Q: The target is a bacterial DUF2853 family protein: MADWAADVKKYAPDADDTVIAGIVKHCGIALQSADSSLVSFSDPAELARVRESFLKKKLGLTEDDASLDAAISSVGAKLAGTSRRNRVTVYYLLADHFGKLSLFG

The starting nanobody, numbered sequentially along its chain, is: QVQLVESGGGLVQAGGSLRLSCGASGTIASFLSTGWYRQASGKQRELVASILFNGVKNYADSVKGRFTISRDNAKNTVYLQMNSLKPEDTAVYYCKALDIEGGGGYTYWGQGTQVTVSS

A model of the two together, with the target as the first chain:
């Protein structure tokens, strides 16, 4: 069983366990598969799903697509030194930047 | 170890402006994010503004159109320009940085600077 909270805290040591659990719940069945538990930053369809389903729909963001894509790219670039870009961690870092962590706690 | 030092707080009349500065001992351009938080007496700390290393910005709804976050990499400093200040902006303002390097991350906070807006 992957420890999603440990990975989030590796990058954001102040992360709250309740918030992480809320993000895990949001990700749902995507975390049951190794491939879907990661975010592929080379896959435009994957990045569009992050923008549309997570940033727009779940976080309620109204910024234009270029702004949202740039935020996703920024997180991806900082995680490029790791072999795994866990969906929970990517979503946590995005929600942190956009001030939306409280939606999950 | 990175140190963050806020400055520029003070007392100002409603409608006035202040510019907060956050000087960093580390290379601010390399952080994933730098941001400003505030905490009013008796309330929880809240995000005011954040800037990602590639320049993407975010603002709390309560400050949009009045506050601007910016970064000067040469001076290793992040700024918060606060215009059209209201008494409800009164709080201690904190600088926060998230530095992600080589498979790990560090969170840094400044000591805070008081902003008081009188009516």
């Amino acid at each position: 069983m992957a420890d999603w909270a440990a990975d989030v805290k590796k990058y954001a040591p102040d992360a709250d366990d309740t918030v992480i659990a809320g993000i895990v719940k949001h990700c749902g069945i995507a975390l049951q598969s190794a491939d879907s538990s990661l975010v592929s930053f080379s896959d435009p369809a994957e990045l569009a799903r992050v923008r549309e389903s997570f940033l727009k729909k779940k976080l309620g963001l109204t910024e234009d697509d270029a702004s949202l894509d740039a935020a996703i790219s920024s997180v991806g670039a900082k995680l490029a030194g790791t072999s795994r870009r866990n969906r929970v961690t990517v979503y946590y870092l995005l929600a942190d930047h956009f001030g939306k962590l409280s939606l999950f706690g | 170890q990175v140190q963050l030092v806020e400055s520029g707080g003070g007392l100002v009349q409603a409608g006035g402006s202040l510019r907060l500065s956050c000087g960093a001992s580390g290379t601010i351009a390399s952080f994933l994010s730098t941001g400003w938080y505030r905490q009013a007496s008796g309330k929880q700390r809240e995000l005011v503004a954040s800037i990602l290393f590639n320049g993407v910005k975010n603002y709390a709804d309560s400050v949009k159109g009045r506050f601007t976050i910016s970064r000067d990499n040469a001076k290793n400093t992040v700024y918060l320009q606060m215009n059209s200040l209201k008494p409800e902006d009164t709080a201690v303002y904190y600088c926060k940085a998230l530095d992600i390097e080589g498979g790990g991350g560090y969170t840094y906070w400044g000591q805070g600077t008081q902003v008081t807006v009188s009516s």

A: All structures and binding changes here are a computational model's predictions, not measurements.

Q: The first step puts leucine in place of the binder's Thr34 (CDR1), alanine in place of Phe53 (CDR2) and valine in place of Thr107 (CDR3). Thr34 has no steady contact, Phe53 rests on target Ser74, Ala77 and Lys78, and Thr107 on Asp14. Does this variant bind less well?

A: No, it is predicted to bind better and becomes the baseline. Leu34 makes no steady contact, Ala53 only grazes Ser74, and Val107 covers Pro13 and Asp14. Binder Lys96 gains a salt bridge to Asp14, while binder Ile100 leaves Lys78. Valine plausibly suits the nonpolar proline ring, but no edit is isolated.

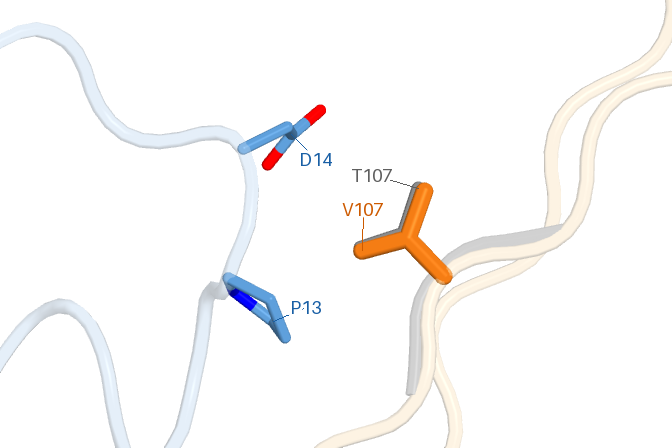
Valine in place of Thr107 by target Pro13 and Asp14, with the old side chain gray, the new orange and the target blue. The close-ups each come from a single predicted structure, whose polar contacts are dashed; only those that persist from model to model count as bonds in the text.

Q: Rank leucine in place of Ile100, a CDR3 residue lying against target Tyr11, against the baseline. Which binds more strongly?

A: The baseline, by prediction. Leucine keeps Tyr11 and adds Lys78, so the contacts don't explain the drop. Isoleucine's branching may fit better.

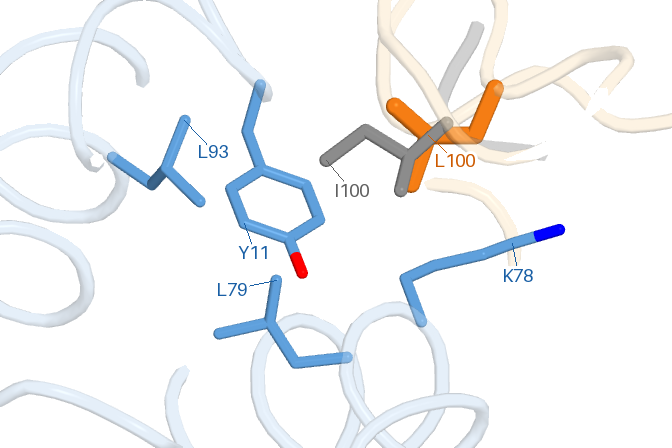
Leucine in place of Ile100, with target Tyr11, Lys78, Leu79 and Leu93.

Q: In CDR3, Gly104 brushes target Lys10 and Tyr11, and Gly105 hydrogen-bonds to Lys10, backbone to backbone. Would phenylalanine in place of Gly104 and glutamate in place of Gly105 be an upgrade?

A: No, a large predicted downgrade, with no reliable pose. Side chains may crowd a loop that runs so near the target's backbone.

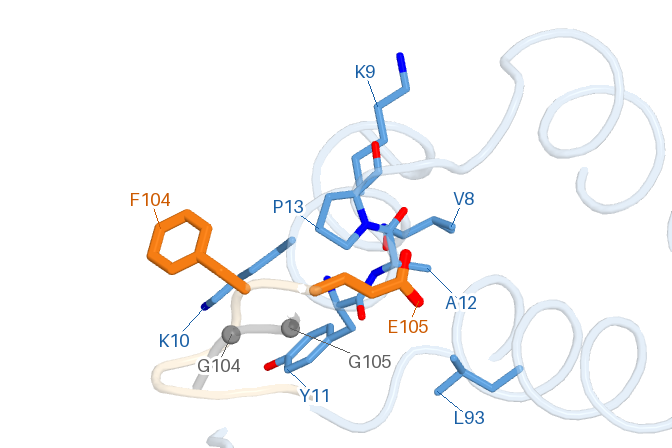
Phe104 and Glu105 overlaid on the baseline pose, near target Lys10 and Tyr11.

Q: Asn58 in CDR2 leans on target His97 and Phe98, hydrogen-bonding to both backbones. How does serine in place of Asn58 fare?

A: Better in the model, so it joins the baseline. Serine touches both residues but keeps only the His97 bond. A smaller polar group may sit more comfortably at this helix end.

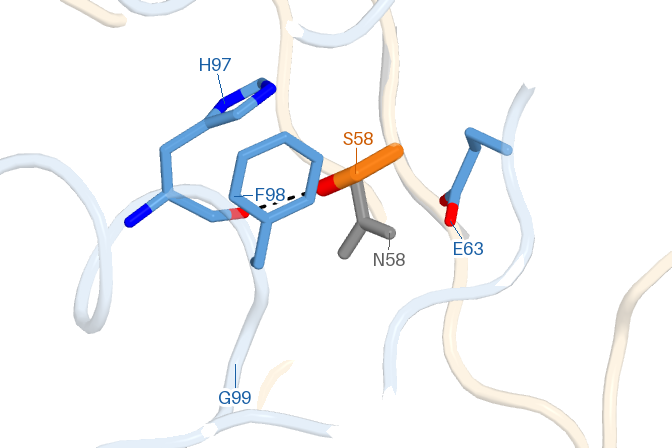
Serine in place of Asn58, by target His97 and Phe98.

Q: Gly103 skims target Lys10, Tyr11 and Thr82, and Gly105 bonds to Lys10. Serine in place of Gly103 and arginine in place of Gly105: keep, cut or indifferent?

A: Cut; predicted binding worsens sharply. Ser103 has no steady contact, and Arg105 loses the backbone bond, only brushing Lys10, Tyr11 and Pro13. Binder Lys96 and Val107 both leave Asp14, suggesting a displaced loop. A new salt bridge from binder Asp99 to Lys78 and renewed Ile100 packing there don't compensate.

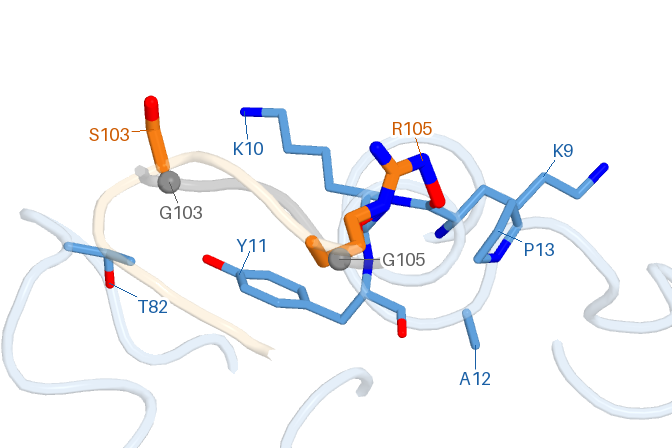
Ser103 and Arg105, near target Lys10, Tyr11, Pro13 and Thr82.

Q: Next come histidine in place of Ser58, glutamate in place of Gly105 and isoleucine in place of Val107. The old residues meet target His97 and Phe98, Lys10, and Pro13 and Asp14, respectively. Is binding weaker?

A: Yes, it is predicted to be far weaker, and the placement is uncertain. Losing Gly105 is a recurring suspect, though the other edits may contribute.

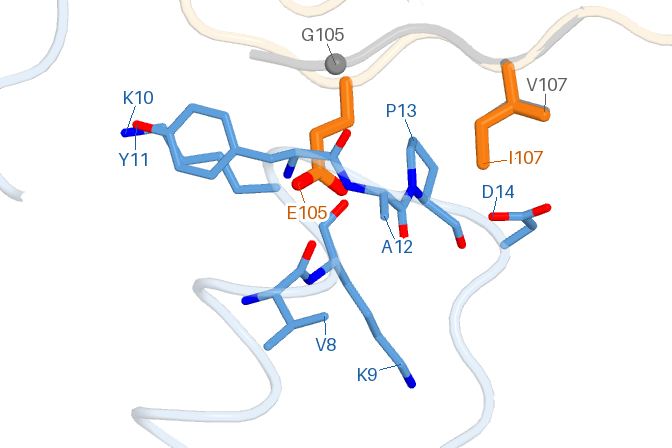
Glu105 and Ile107 overlaid on the baseline pose, near target Lys10, Pro13 and Asp14.

Q: Leu32 in CDR1 nestles against target Val75, Lys78 and Leu93. Which ranks higher, glutamine in place of Leu32 or the baseline?

A: The baseline, by a wide computed margin; the variant has no dependable pose. A polar amide probably suits this greasy patch poorly.

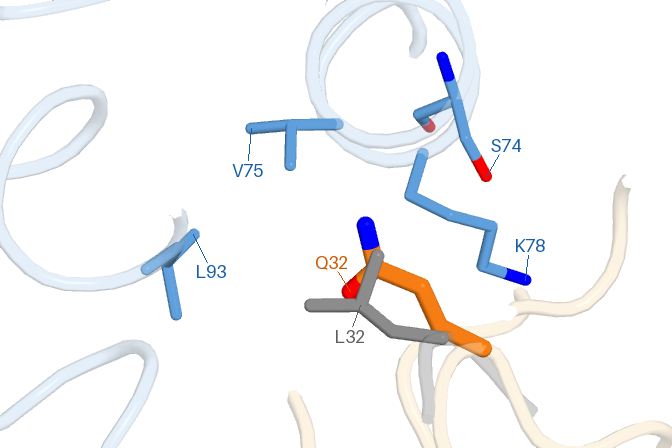
Gln32 overlaid on the baseline pose, by target Val75, Lys78 and Leu93.

Q: Ser30 in CDR1 bonds through its backbone to target Lys78, and Lys96 in CDR3 forms salt bridges with Asp14 and Asp96. Suppose tyrosine goes in place of Ser30 and histidine in place of Lys96. An upgrade?

A: No, a steep predicted downgrade, without a trustworthy pose. Histidine, shorter and mostly neutral, probably cannot bridge both aspartates, though tyrosine may share the blame.

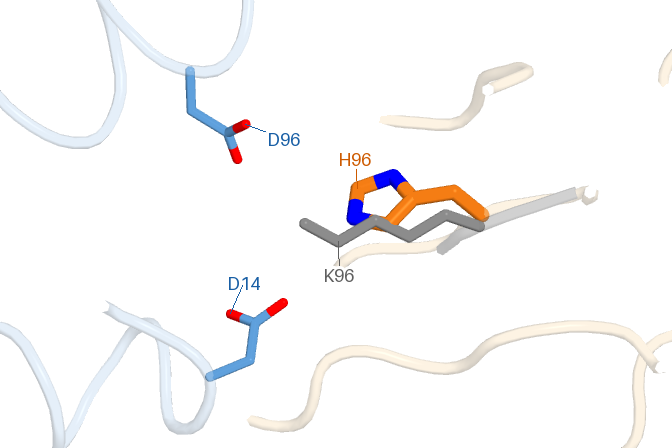
His96 overlaid on the baseline pose, with target Asp14 and Asp96.

Q: In CDR2, Ser50 hydrogen-bonds to and touches target His97, which Lys57 grazes; Gly103 skims Lys10, Tyr11 and Thr82. How does the binder fare with asparagine in place of Ser50, arginine in place of Lys57 and leucine in place of Gly103?

A: Far worse in the prediction, with no clear docking. All three are larger, so crowding is plausible, but its source is unclear.

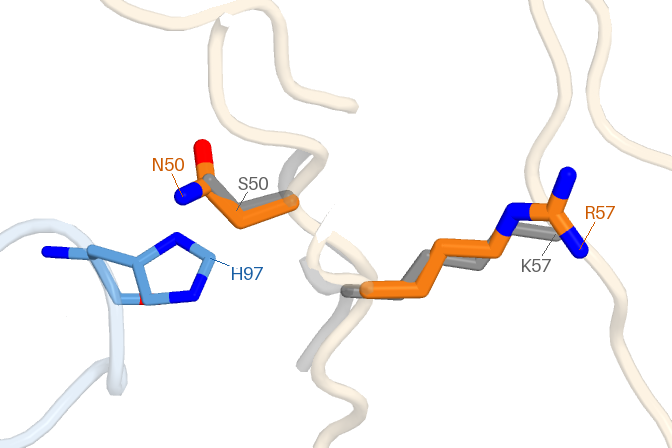
Asn50 and Arg57 overlaid on the baseline pose, by target His97.

Q: What is the call on serine in place of Ala53, which grazes target Ser74, and arginine in place of Gly102, a CDR3 residue with no steady contact?

A: Indifferent; predicted binding is about flat, and the baseline stays. Ser53 hydrogen-bonds to Ser74, Arg102 brushes Gly81, and binder Ile100 reaches Leu93. The new bond may merely replace one with water.

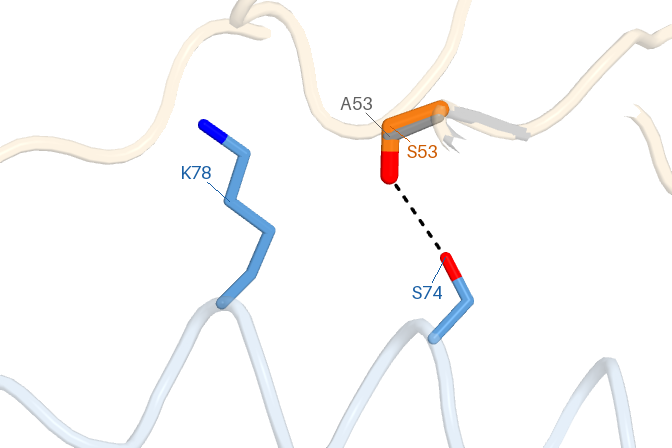
Serine in place of Ala53, with target Ser74 and Lys78.

Q: Take aspartate in place of Leu32, arginine in place of Ser50 and serine in place of Asp99. Leu32 covers target Val75, Lys78 and Leu93, Ser50 bonds to His97, and Asp99 in CDR3 grazes Lys78. Does this bind less well?

A: Yes, far less well by computation, and no convincing pose emerges. A charge on Leu32's nonpolar patch is probably costly, and arginine may crowd His97.

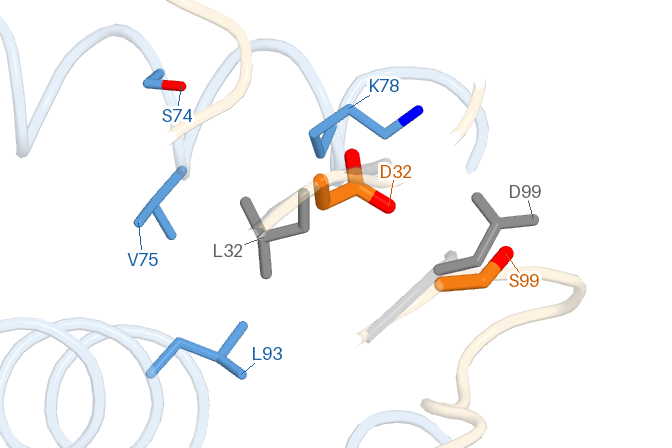
Asp32 and Ser99 overlaid on the baseline pose, near target Val75, Lys78 and Leu93.

Q: Ser30 has its backbone bond to target Lys78, while Asn54 in CDR2 bonds to Ala70's backbone and touches Ser74. How do glutamine in place of Ser30 and leucine in place of Asn54 rank against the baseline?

A: They look equivalent in the model, so the baseline stands. Gln30 keeps the bond, and Leu54 trades its own for packing on Ser73 and Ser74. Binder Leu32 gains Ser74, and Ile100 gains Lys78 and Leu93. Packing may offset the lost bond.

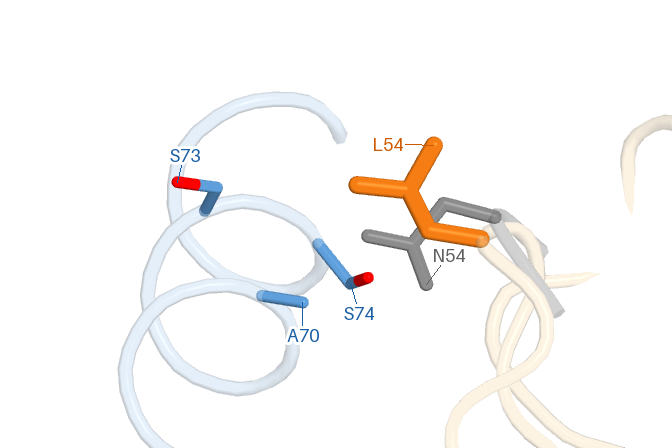
Leucine in place of Asn54, with target Ala70, Ser73 and Ser74.

Q: Would tyrosine in place of Gly105, the backbone partner of target Lys10, be an upgrade by itself?

A: No, a major predicted downgrade, leaving the pose in doubt. This isolates the position: the close backbone approach probably needs glycine's smallness or flexibility.

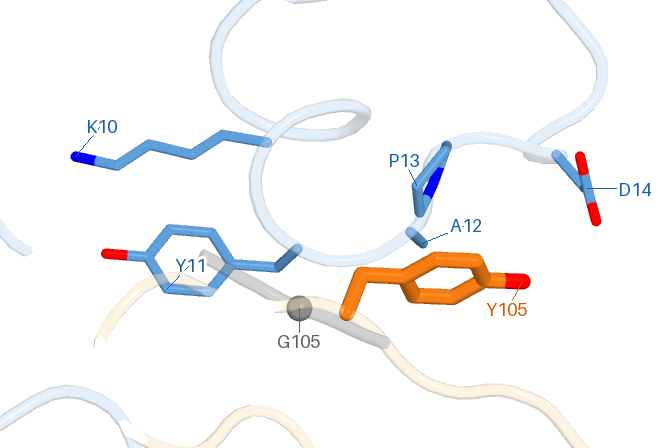
Tyrosine in place of Gly105, near target Lys10, Tyr11 and Pro13.

Q: Leu52 in CDR2 lies on target Ala71, Ser74 and His97, Ile100 on Tyr11, and Val107 on Pro13 and Asp14. How do threonine in place of Leu52, glutamine in place of Ile100 and tyrosine in place of Val107 fare?

A: Much worse, the model predicts, with no settled pose. Two nonpolar contacts turn polar and a third grows bulky; any could be responsible.

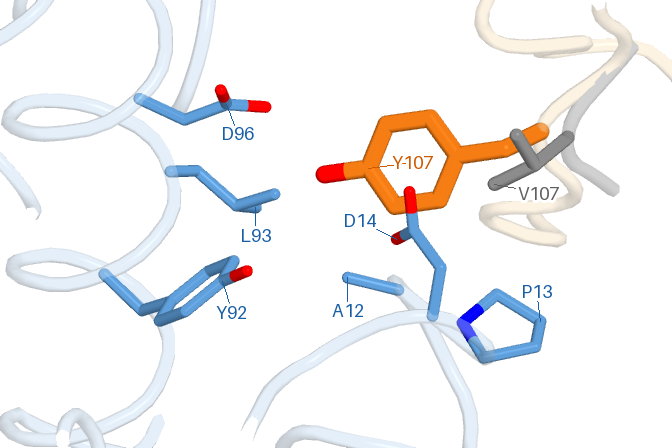
Tyr107 overlaid on the baseline pose, near target Pro13, Asp14 and Asp96.

Q: Keep, cut or indifferent on threonine in place of Ser50, serine in place of Ala53 and phenylalanine in place of Val56? These CDR2 residues respectively bond to target His97, graze Ser74, and rest on Ala70 and Ala71.

A: Cut; predicted binding falls steeply and the pose is unreliable. Ser53 appeared tolerable earlier, so suspicion falls on added bulk at 50 or 56.

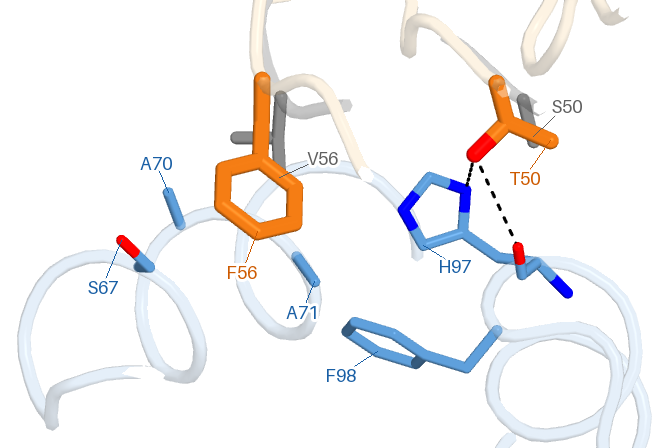
Thr50 and Phe56, with target Ala70, Ala71 and His97.

Q: With aspartate in place of Ser30, whose backbone bonds to target Lys78, and arginine in place of Gly102, which has no steady contact, is binding weaker?

A: No, it is predicted to be stronger, and both edits are carried forward. Asp30 keeps the backbone bond, and Arg102 only brushes Thr82, so the contacts don't explain the gain. Aspartate may be attracted to Lys78, but neither edit appears alone.

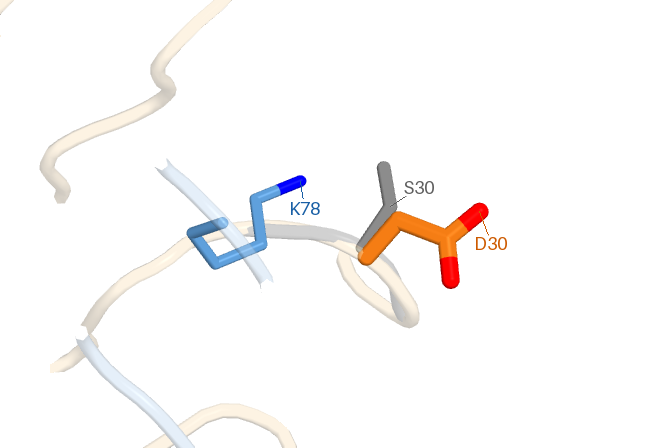
Aspartate in place of Ser30, beside target Lys78.

Q: Which design is best overall?

A: That last variant, carrying Asp30, Leu34, Ala53, Ser58, Arg102 and Val107. It is predicted to bind far better than the start, with a confidently modelled interface.

Its sequence is: QVQLVESGGGLVQAGGSLRLSCGASGTIADFLSLGWYRQASGKQRELVASILANGVKSYADSVKGRFTISRDNAKNTVYLQMNSLKPEDTAVYYCKALDIERGGGYVYWGQGTQVTVSS

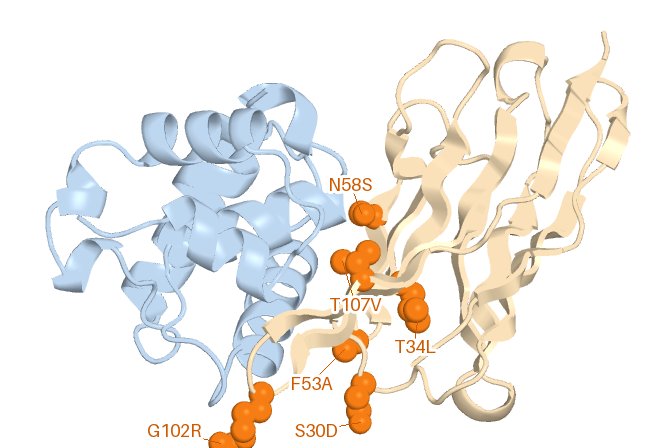
The final complex, with the target pale blue, the binder pale orange and side chains differing from the start as orange spheres.

Q: What does this target want from a binder?

A: The predictions favor nonpolar side chains against its helices: Leu32 on target Lys78, Ile100 on Tyr11 and Leu79, and probably Leu52 and Val56 around Ala71. Val107 covers the Pro13 loop.

Target His97 seems to suit small hydrogen-bonding residues, binder Ser58 and probably Ser50. Binder Lys96 pairs with target Asp14 and Asp96, while framework Tyr37 bonds to Asp96 and framework Asp61 pairs with target Lys100. Binder Gly105 holds the backbone of Lys10, and Asp30's backbone holds Lys78. Positions 53, 54 and 102 appear more tolerant.

The predictions argue against replacing Gly105, putting polar residues at 32 or using leucine at 100. Less certainly, since those edits came in groups, they discourage bulk at 50 and losing the charge at 96.